The starting design is an 84-residue minibinder, with two helices joined by a loop, and it has no confidently predicted pose on its target, the bacterial DNA-binding protein HU-beta. Every structure and binding outcome here comes from computation rather than experiment.

Target sequence: MTKQELMERITETMKIRYERAVSKVDVAAFLESFGDVATTELRAGCEALLPGLGKLAVKQTQPRLGRNPKTGEALEIAGRRAPKFAASKLLKDALQ

Starting design: SSSEEKKAVLKELGDAVKDLEEATDEVNKRQDEAEAAALAAAEGEEPEGPEEPPITEDEILSMLDGPIKKLGEPSLLFLVLMSS

Computed backbone of the complex, before any changes:
């Protein structure tokens, strides 16, 4: 299914099921807003809720011990920002 | 037909979730590479080729932006279909 076919089915479903005429321009605006809001929440250090799908976050990891490759001595490796997606039960059940 | 629509949307969701997971894996891979370069620099070695800077938060979010937007279309249709 192509991106255009998905957008057409969204507009058709909104019209038929919810009696709401929406244009492809409106659907595109929703999708951009969805992405922009999710990104804004991640920049703020929050979790981005993806309704029906789950949560996306950028988590700060703990510093850990590594090894200096030349000496073998323990070396502290700084924590980093790691993205993680946690799927909702609804999505997991739908996908198996 | 509603069952067929749900199956098609679920396939698109699954593909988009895989793309999101691949983007998060790529972010982590680039952070691993930056970490290795920083270790080499700390030992006074010349890095091979151009030294890559540490990945920034802006770069992380830029790499996730595409996969997040790819999720939006099938997730919107999925939620609309499941809410009836």
């Amino acid at each position: 299914m192509t991106k255009q076919e998905l957008m057409e089915r969204i507009t058709e479903t909104m019209k038929i099921r919810y009696e709401r005429a929406v244009s492809k321009v409106d659907v595109a605006a929703f999708l951009e807003s969805f992405g922009d809001v999710a990104t804004t929440e991640l920049r703020a250090g929050c979790e981005a809720l993806l309704p029906g799908l789950g949560k996306l976050a950028v988590k700060q990891t703990q510093p850990r011990l590594g090894r200096n490759p030349k000496t073998g001595e323990a070396l502290e490796i700084a924590g980093r920002r790691a993205p993680k997606f946690a799927a909702s039960k609804l999505l997991k059940d739908a996908l198996q | 037909s509603s069952s067929e629509e749900k199956k098609a949307v679920l396939k698109e969701l699954g593909d988009a979730v895989k793309d999101l997971e691949e983007a998060t894996d790529e972010v982590n891979k680039r952070q691993d590479e930056a970490e290795a370069a920083a270790l080499a620099a700390a030992e006074g070695e010349e890095p091979e080729g151009p030294e890559e800077p540490p990945i920034t938060e802006d770069e992380i979010l830029s790499m996730l932006d595409g996969p997040i937007k790819k999720l939006g279309e099938p997730s919107l249709l999925f939620l609309v279909l499941m809410s009836s």

Each variant is built on, and compared with, the best design so far, termed the incumbent. Substitutions are always in the binder.

## Variant 1: position 5

The substitution p.Glu5Gln removes a negative charge from helix 1, at a residue with no assignable contacts. Carrying it, the binder is predicted to attach about as firmly as before. The pose remains unresolved, and the starting design stays.

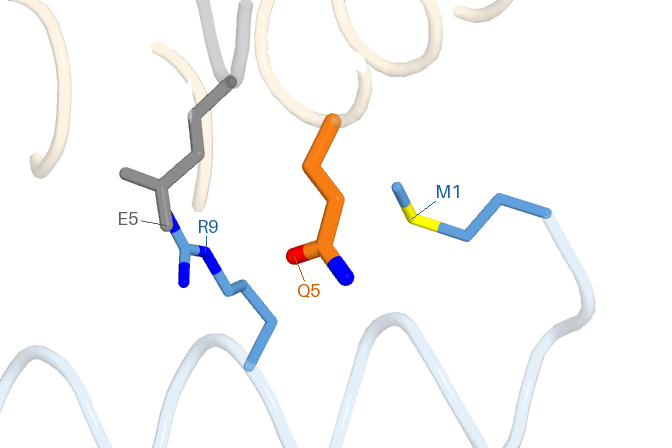
The site of p.Glu5Gln near target Met1 and Arg9, with the old side chain gray, the new one orange and target residues blue. The close-ups each come from a single predicted structure, whose polar contacts are dashed; some don't hold up in repeat predictions, and the text doesn't count them.

## Variant 2: position 43

In p.Glu43Lys, another helix 1 glutamate without known partners has its charge reversed. This pushes predicted binding essentially nowhere. No reliable pose emerges, and the lysine is not retained.

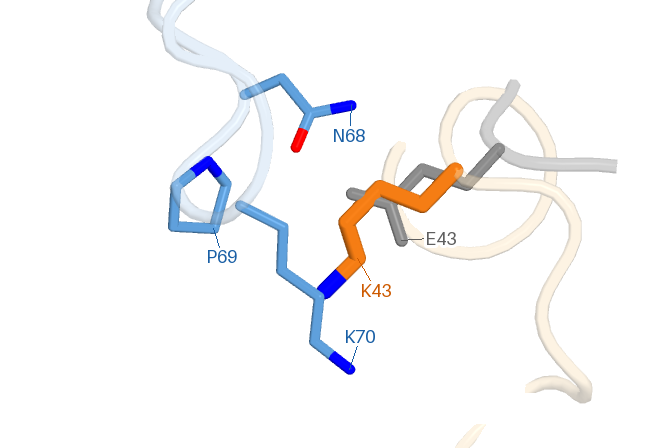
The site of p.Glu43Lys with target Asn68, Pro69 and Lys70, the old binder superposed on the new pose.

## Variant 3: position 32

The substitution p.Asp32Asn neutralizes a helix 1 aspartate whose contacts are likewise undefined. Compared with the incumbent, it produces roughly equivalent modelled binding and is set aside. With placement still uncertain, this says little about the value of the charge.

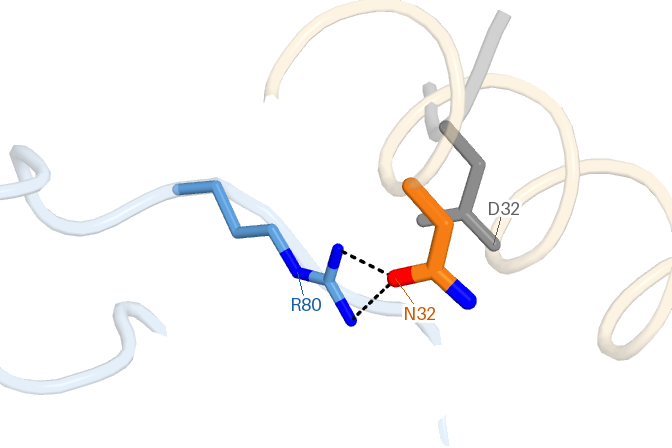
The site of p.Asp32Asn beside target Arg80.

## Variant 4: position 71

In helix 2, p.Leu71Ala shortens a leucine with no established partner. Under this substitution, predicted binding is far better, and the variant becomes the incumbent. The binder now settles into a pose, with Ala71 just grazing target Phe34 and Leu53. Since alanine contributes so little contact, the likely explanation is that leucine's bulk prevented the helix from seating against this hydrophobic surface.

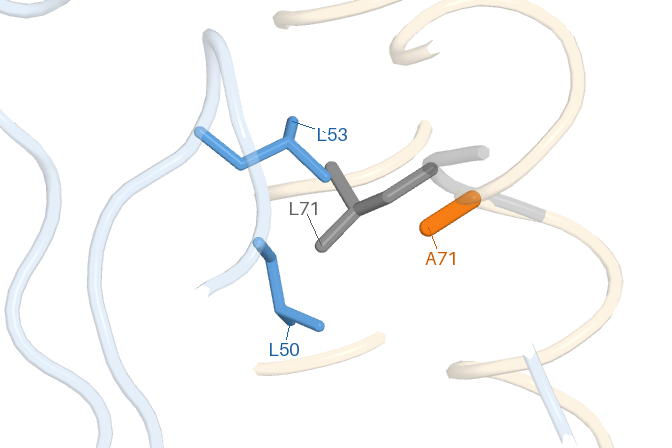
The site of p.Leu71Ala with target Leu50 and Leu53.

## Variant 5: position 64

The substitution p.Leu64Gln makes polar a helix 2 residue that lightly touches target Leu56 and Pro83. With it, the binder is expected to bind far less avidly. The pose becomes unreliable, and leucine is kept. Glutamine's amide may be costly to bury among nonpolar groups, or may disturb the binder's own packing.

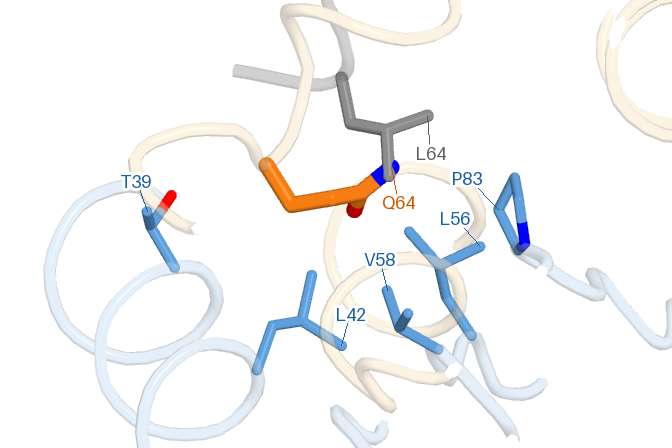
The p.Leu64Gln variant superposed on the earlier pose, with target Thr39, Leu42, Leu56, Val58 and Pro83.

## Variant 6: position 65

In p.Asp65Tyr, an aromatic ring replaces a helix 2 aspartate that brushes target Thr39. Carrying it, the binder is predicted to attach with about equal firmness, so the incumbent stands. Tyr65 hydrogen-bonds to target Glu32 and Asp36 and packs against Gly35, but binder Lys69 loses its salt bridge to Asp36. These and other shifts may cancel out.

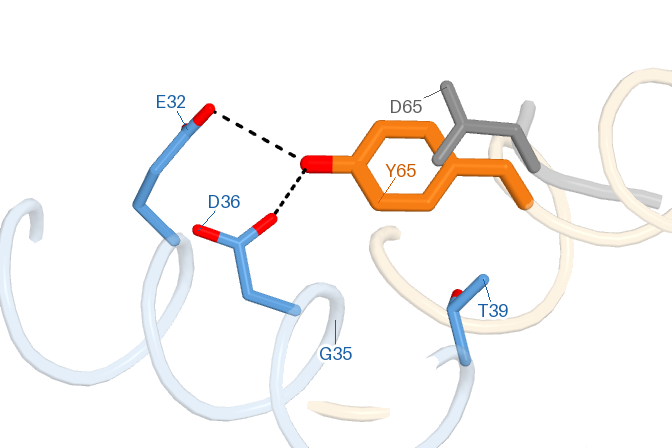
The site of p.Asp65Tyr with target Glu32, Gly35, Asp36 and Thr39.

## Variant 7: positions 5, 12, 21 and 57

This variant is p.Glu5Met + p.Glu12Asp + p.Glu21Arg + p.Glu57Trp. In helix 1, Glu5 forms a salt bridge with target Arg9, while Glu12 and Glu21 skim target Met1 and Phe85, respectively. Glu57, in helix 2, pairs with target Arg81.

The combination pushes predicted binding downward and is discarded. Met5 still packs on target Arg9, Asp12 hydrogen-bonds to the Met1 backbone, and Trp57 lies against Leu42, Val58 and Arg81. Both salt bridges are gone, however, which may outweigh the new contacts, although no single substitution can be blamed.

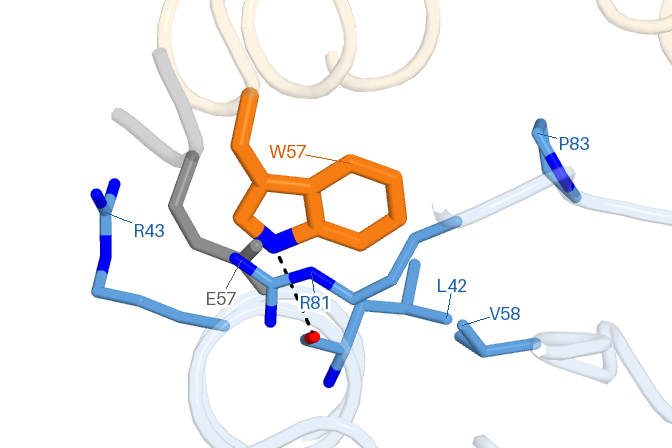
The site of p.Glu57Trp with target Leu42, Arg43, Val58, Arg81 and Pro83.

## Variant 8: position 5

The single substitution p.Glu5Trp replaces the glutamate that packs and pairs with target Arg9. Relative to the incumbent, it produces looser modelled binding and is dropped. Trp5 keeps the packing but not the salt bridge, and binder Asn28 loses its hydrogen bond to the target Pro83 backbone. Charge pairing probably helps here once the binder is seated, a condition that variant 1 did not meet.

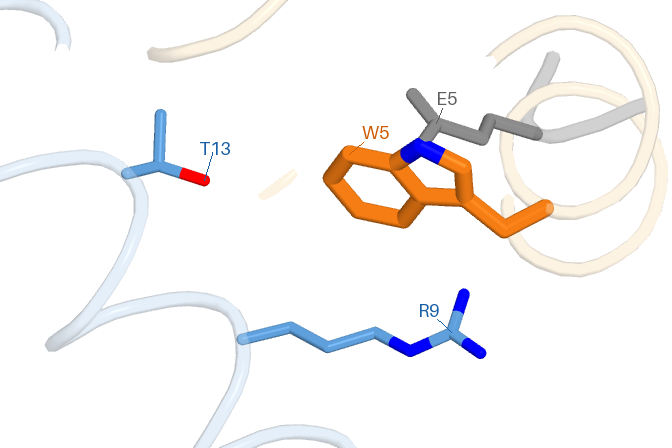
The site of p.Glu5Trp with target Arg9 and Thr13.

## Variant 9: position 17

In helix 1, p.Val17Ala trims a residue that packs against target Phe85 and Leu91. Under it, predicted binding is better, and this becomes the incumbent. Ala17 retains only the Phe85 contact, but binder Thr24 and Ser75 gain packing on target Lys84 and Pro51, respectively, and binder Glu12 hydrogen-bonds to the target Met1 backbone. The smaller side chain plausibly lets both helices settle more snugly.

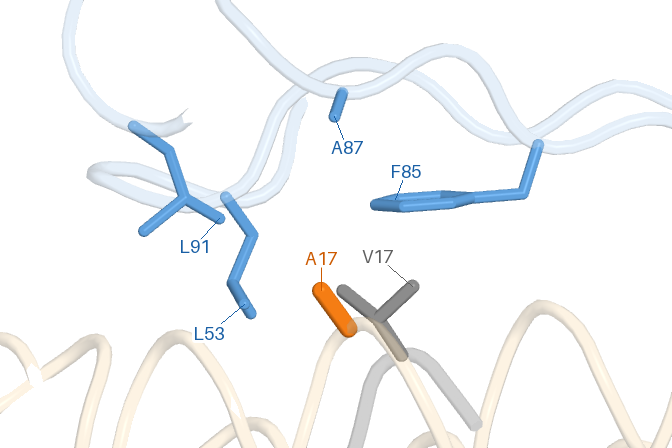
The site of p.Val17Ala with target Leu53, Phe85, Ala87 and Leu91.

## Variant 10: position 65

Here p.Asp65Tyr is made in the Ala17 background, where the aspartate still sits at the edge of target Thr39. With it, the binder is expected to bind far less avidly. No dependable pose survives, and aspartate stays. The contacts do not explain the contrast with variant 6, but tolerance of tyrosine appears to depend on the background.

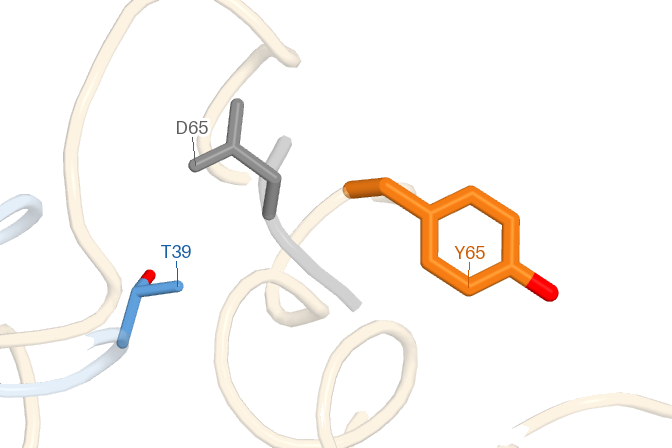
The p.Asp65Tyr variant superposed on the earlier pose, with target Thr39.

## Variant 11: position 57

The substitution p.Glu57His removes the helix 2 carboxylate paired with target Arg81. Carrying it, the binder should attach about as firmly, by prediction, and the incumbent is unchanged. His57 packs against target Arg43 and Arg81, perhaps compensating for the lost charge pair. This salt bridge therefore seems replaceable, and its loss alone may not explain variant 7.

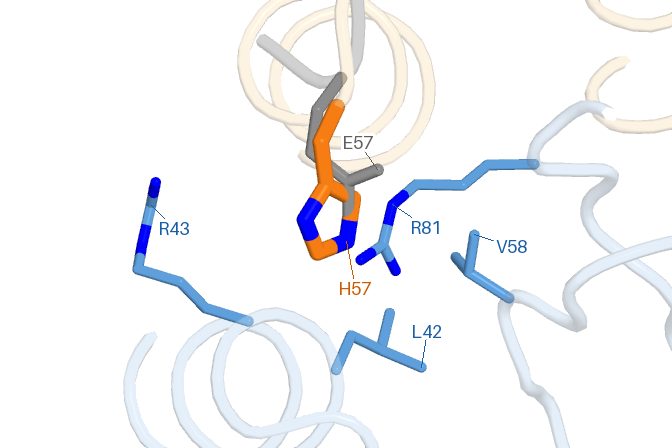
The site of p.Glu57His with target Leu42, Arg43, Val58 and Arg81.

## Variant 12: position 79

Late in helix 2, p.Leu79Ile moves the branch point of a side chain resting on target Pro51. Predicted binding basically goes nowhere, and leucine remains. Ile79 keeps the contact, although binder Ser75 loses its packing on that proline. Either hydrophobic shape seems adequate.

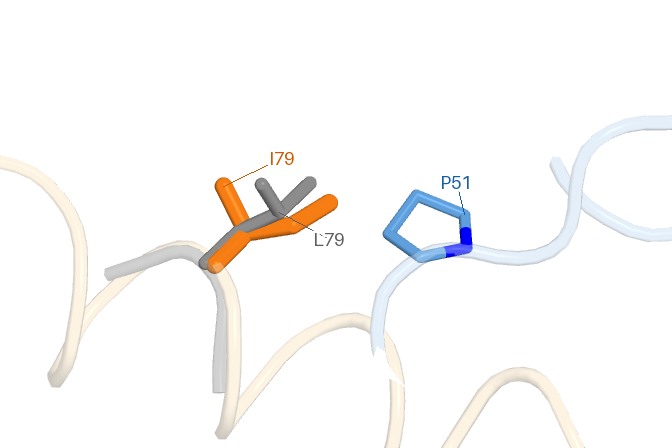
The site of p.Leu79Ile beside target Pro51.

## Variant 13: positions 32, 60, 68 and 75

This variant is p.Asp32Tyr + p.Ile60Asp + p.Ile68Leu + p.Ser75Asn. Asp32, in helix 1, forms a salt bridge with target Arg80. In helix 2, Ile60 packs on target Arg81 and Ile68 on Leu56, while Ser75 fits against Phe34 and Pro51 and hydrogen-bonds to the proline's backbone.

Against the incumbent, the set produces far looser computed binding and is rejected. The binder can no longer be placed with confidence. A lost salt bridge, a charge in a packing position and crowding at position 75 are plausible causes that cannot be separated.

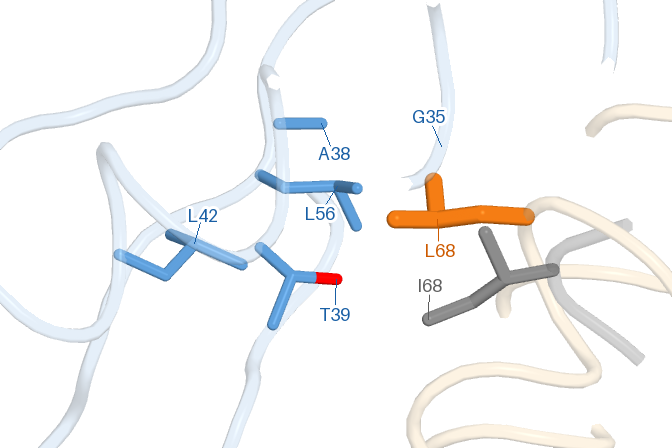
The site of p.Ile68Leu with target Gly35, Ala38, Thr39, Leu42 and Leu56.

## Variant 14: positions 28, 58, 61 and 72

The substitutions are p.Asn28Ser + p.Asp58Pro + p.Leu61Met + p.Gly72Met. Asn28, in helix 1, hydrogen-bonds to the target Pro83 backbone. In helix 2, Asp58 pairs with target Arg43, Leu61 packs on Leu42 and Arg43, and Gly72 lies close to Leu31 and Phe34.

Under these changes, predicted binding is worse, and none is kept. Met61 preserves the packing and Met72 reaches target Phe34 and Leu50, but Ser28 loses the hydrogen bond and Pro58 makes no lasting contact. Salt bridges from binder Glu5 to target Arg9 and binder Glu35 to target Arg64 also disappear. Together, the polar losses may outweigh the added packing.

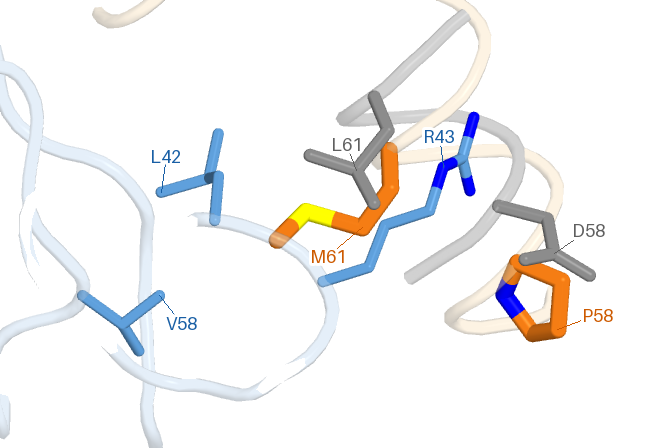
The sites of p.Leu61Met and p.Asp58Pro with target Leu42, Arg43 and Val58.

## Variant 15: positions 9, 17, 31 and 39

Helix 1 receives p.Val9Ala + p.Ala17Val + p.Gln31Phe + p.Leu39Ala. Val9 has no persistent partner, and Ala17 rests on target Phe85. Gln31 packs on target Arg80 and hydrogen-bonds to the Arg81 backbone, while Leu39 packs on target Ile77.

With this set, the binder is expected to bind far less avidly, so the incumbent stays. Val17 adds packing on target Leu53, yet the contacts gained in variant 9 vanish, consistent with a preference for alanine. Phe31 loses the hydrogen bond and Ala39 the packing, so the cost may well be shared.

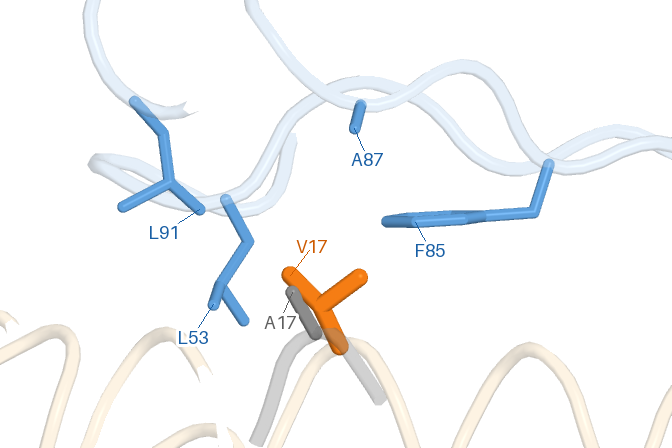
The site of p.Ala17Val with target Leu53, Phe85, Ala87 and Leu91.

## Variant 16: positions 12, 14, 21 and 43

This variant is p.Glu12Phe + p.Gly14Ile + p.Glu21Gln + p.Glu43Ala, all in helix 1. Glu12 packs on target Met1 and hydrogen-bonds to its backbone. Gly14 makes only glancing contact with target Leu91 and Leu95, as does Glu21 with Phe85 and Glu43 with Pro69.

Carrying these substitutions, the binder is predicted to attach more firmly, and all are retained. Ile14 packs on target Leu95 and binder Leu10 gains contact with target Leu90, while Phe12, Gln21 and Ala43 touch the target only lightly. Fuller hydrophobic packing and replacement of a helix-destabilizing glycine are plausible explanations, but no substitution is isolated.

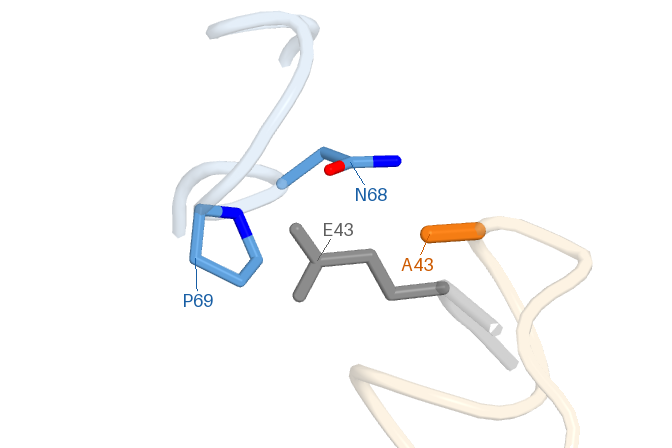
The site of p.Glu43Ala with target Asn68 and Pro69.

## The resulting design

Variant 16 is the best design overall, carrying p.Glu12Phe + p.Gly14Ile + p.Val17Ala + p.Glu21Gln + p.Glu43Ala + p.Leu71Ala. Its predicted binding is far better than that of the starting design, and its interface is modelled with confidence.

Final design: SSSEEKKAVLKFLIDAAKDLQEATDEVNKRQDEAEAAALAAAAGEEPEGPEEPPITEDEILSMLDGPIKKAGEPSLLFLVLMSS

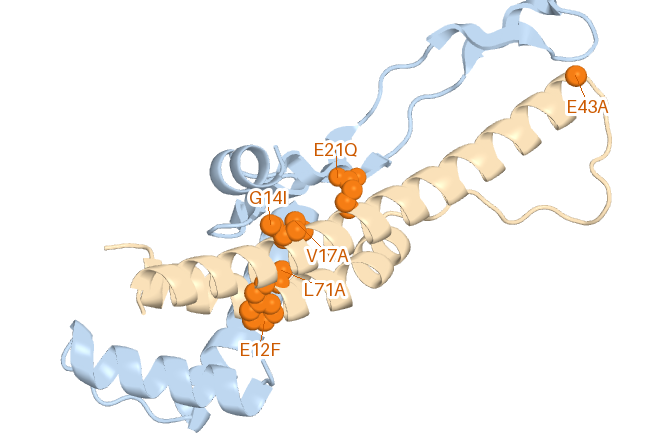
The whole final complex, with the target pale blue, the binder pale orange and side chains that differ from the start as orange spheres.

## What the target asks of a binder

The predictions favor a close hydrophobic fit, with small residues where space appears tight. Alanine at binder positions 71 and 17 has the clearest support, each from a single substitution. In the final model, binder Leu10 and Ile14 cover target Leu90, Ala94 and Leu95, and binder Leu13, Ala17 and Leu20 cover target Leu53 and Phe85. In helix 2, Leu61 and Ile68 meet target Leu42 and Leu56, while Leu76 to Leu79 engage target Leu6, Phe30, Leu31 and Pro51. Position 64 favors leucine over glutamine, whereas position 79 accepts leucine or isoleucine.

Around this core, the models pair acidic residues with target arginines: Glu5 with Arg9, Asp32 with Arg80, Glu35 with Arg64 and Arg80, Asp58 with Arg43, and Glu57, which histidine can replace, with Arg81. Binder Asn28, Gln31 and Ser75 hydrogen-bond to the target backbone, though their individual importance is untested.

The predictions argue against extra bulk at binder positions 17 and 71, glutamine at 64, tryptophan at 5 and, in the Ala17 background, tyrosine at 65. They also disfavor trading several salt bridges or backbone hydrogen bonds for additional packing.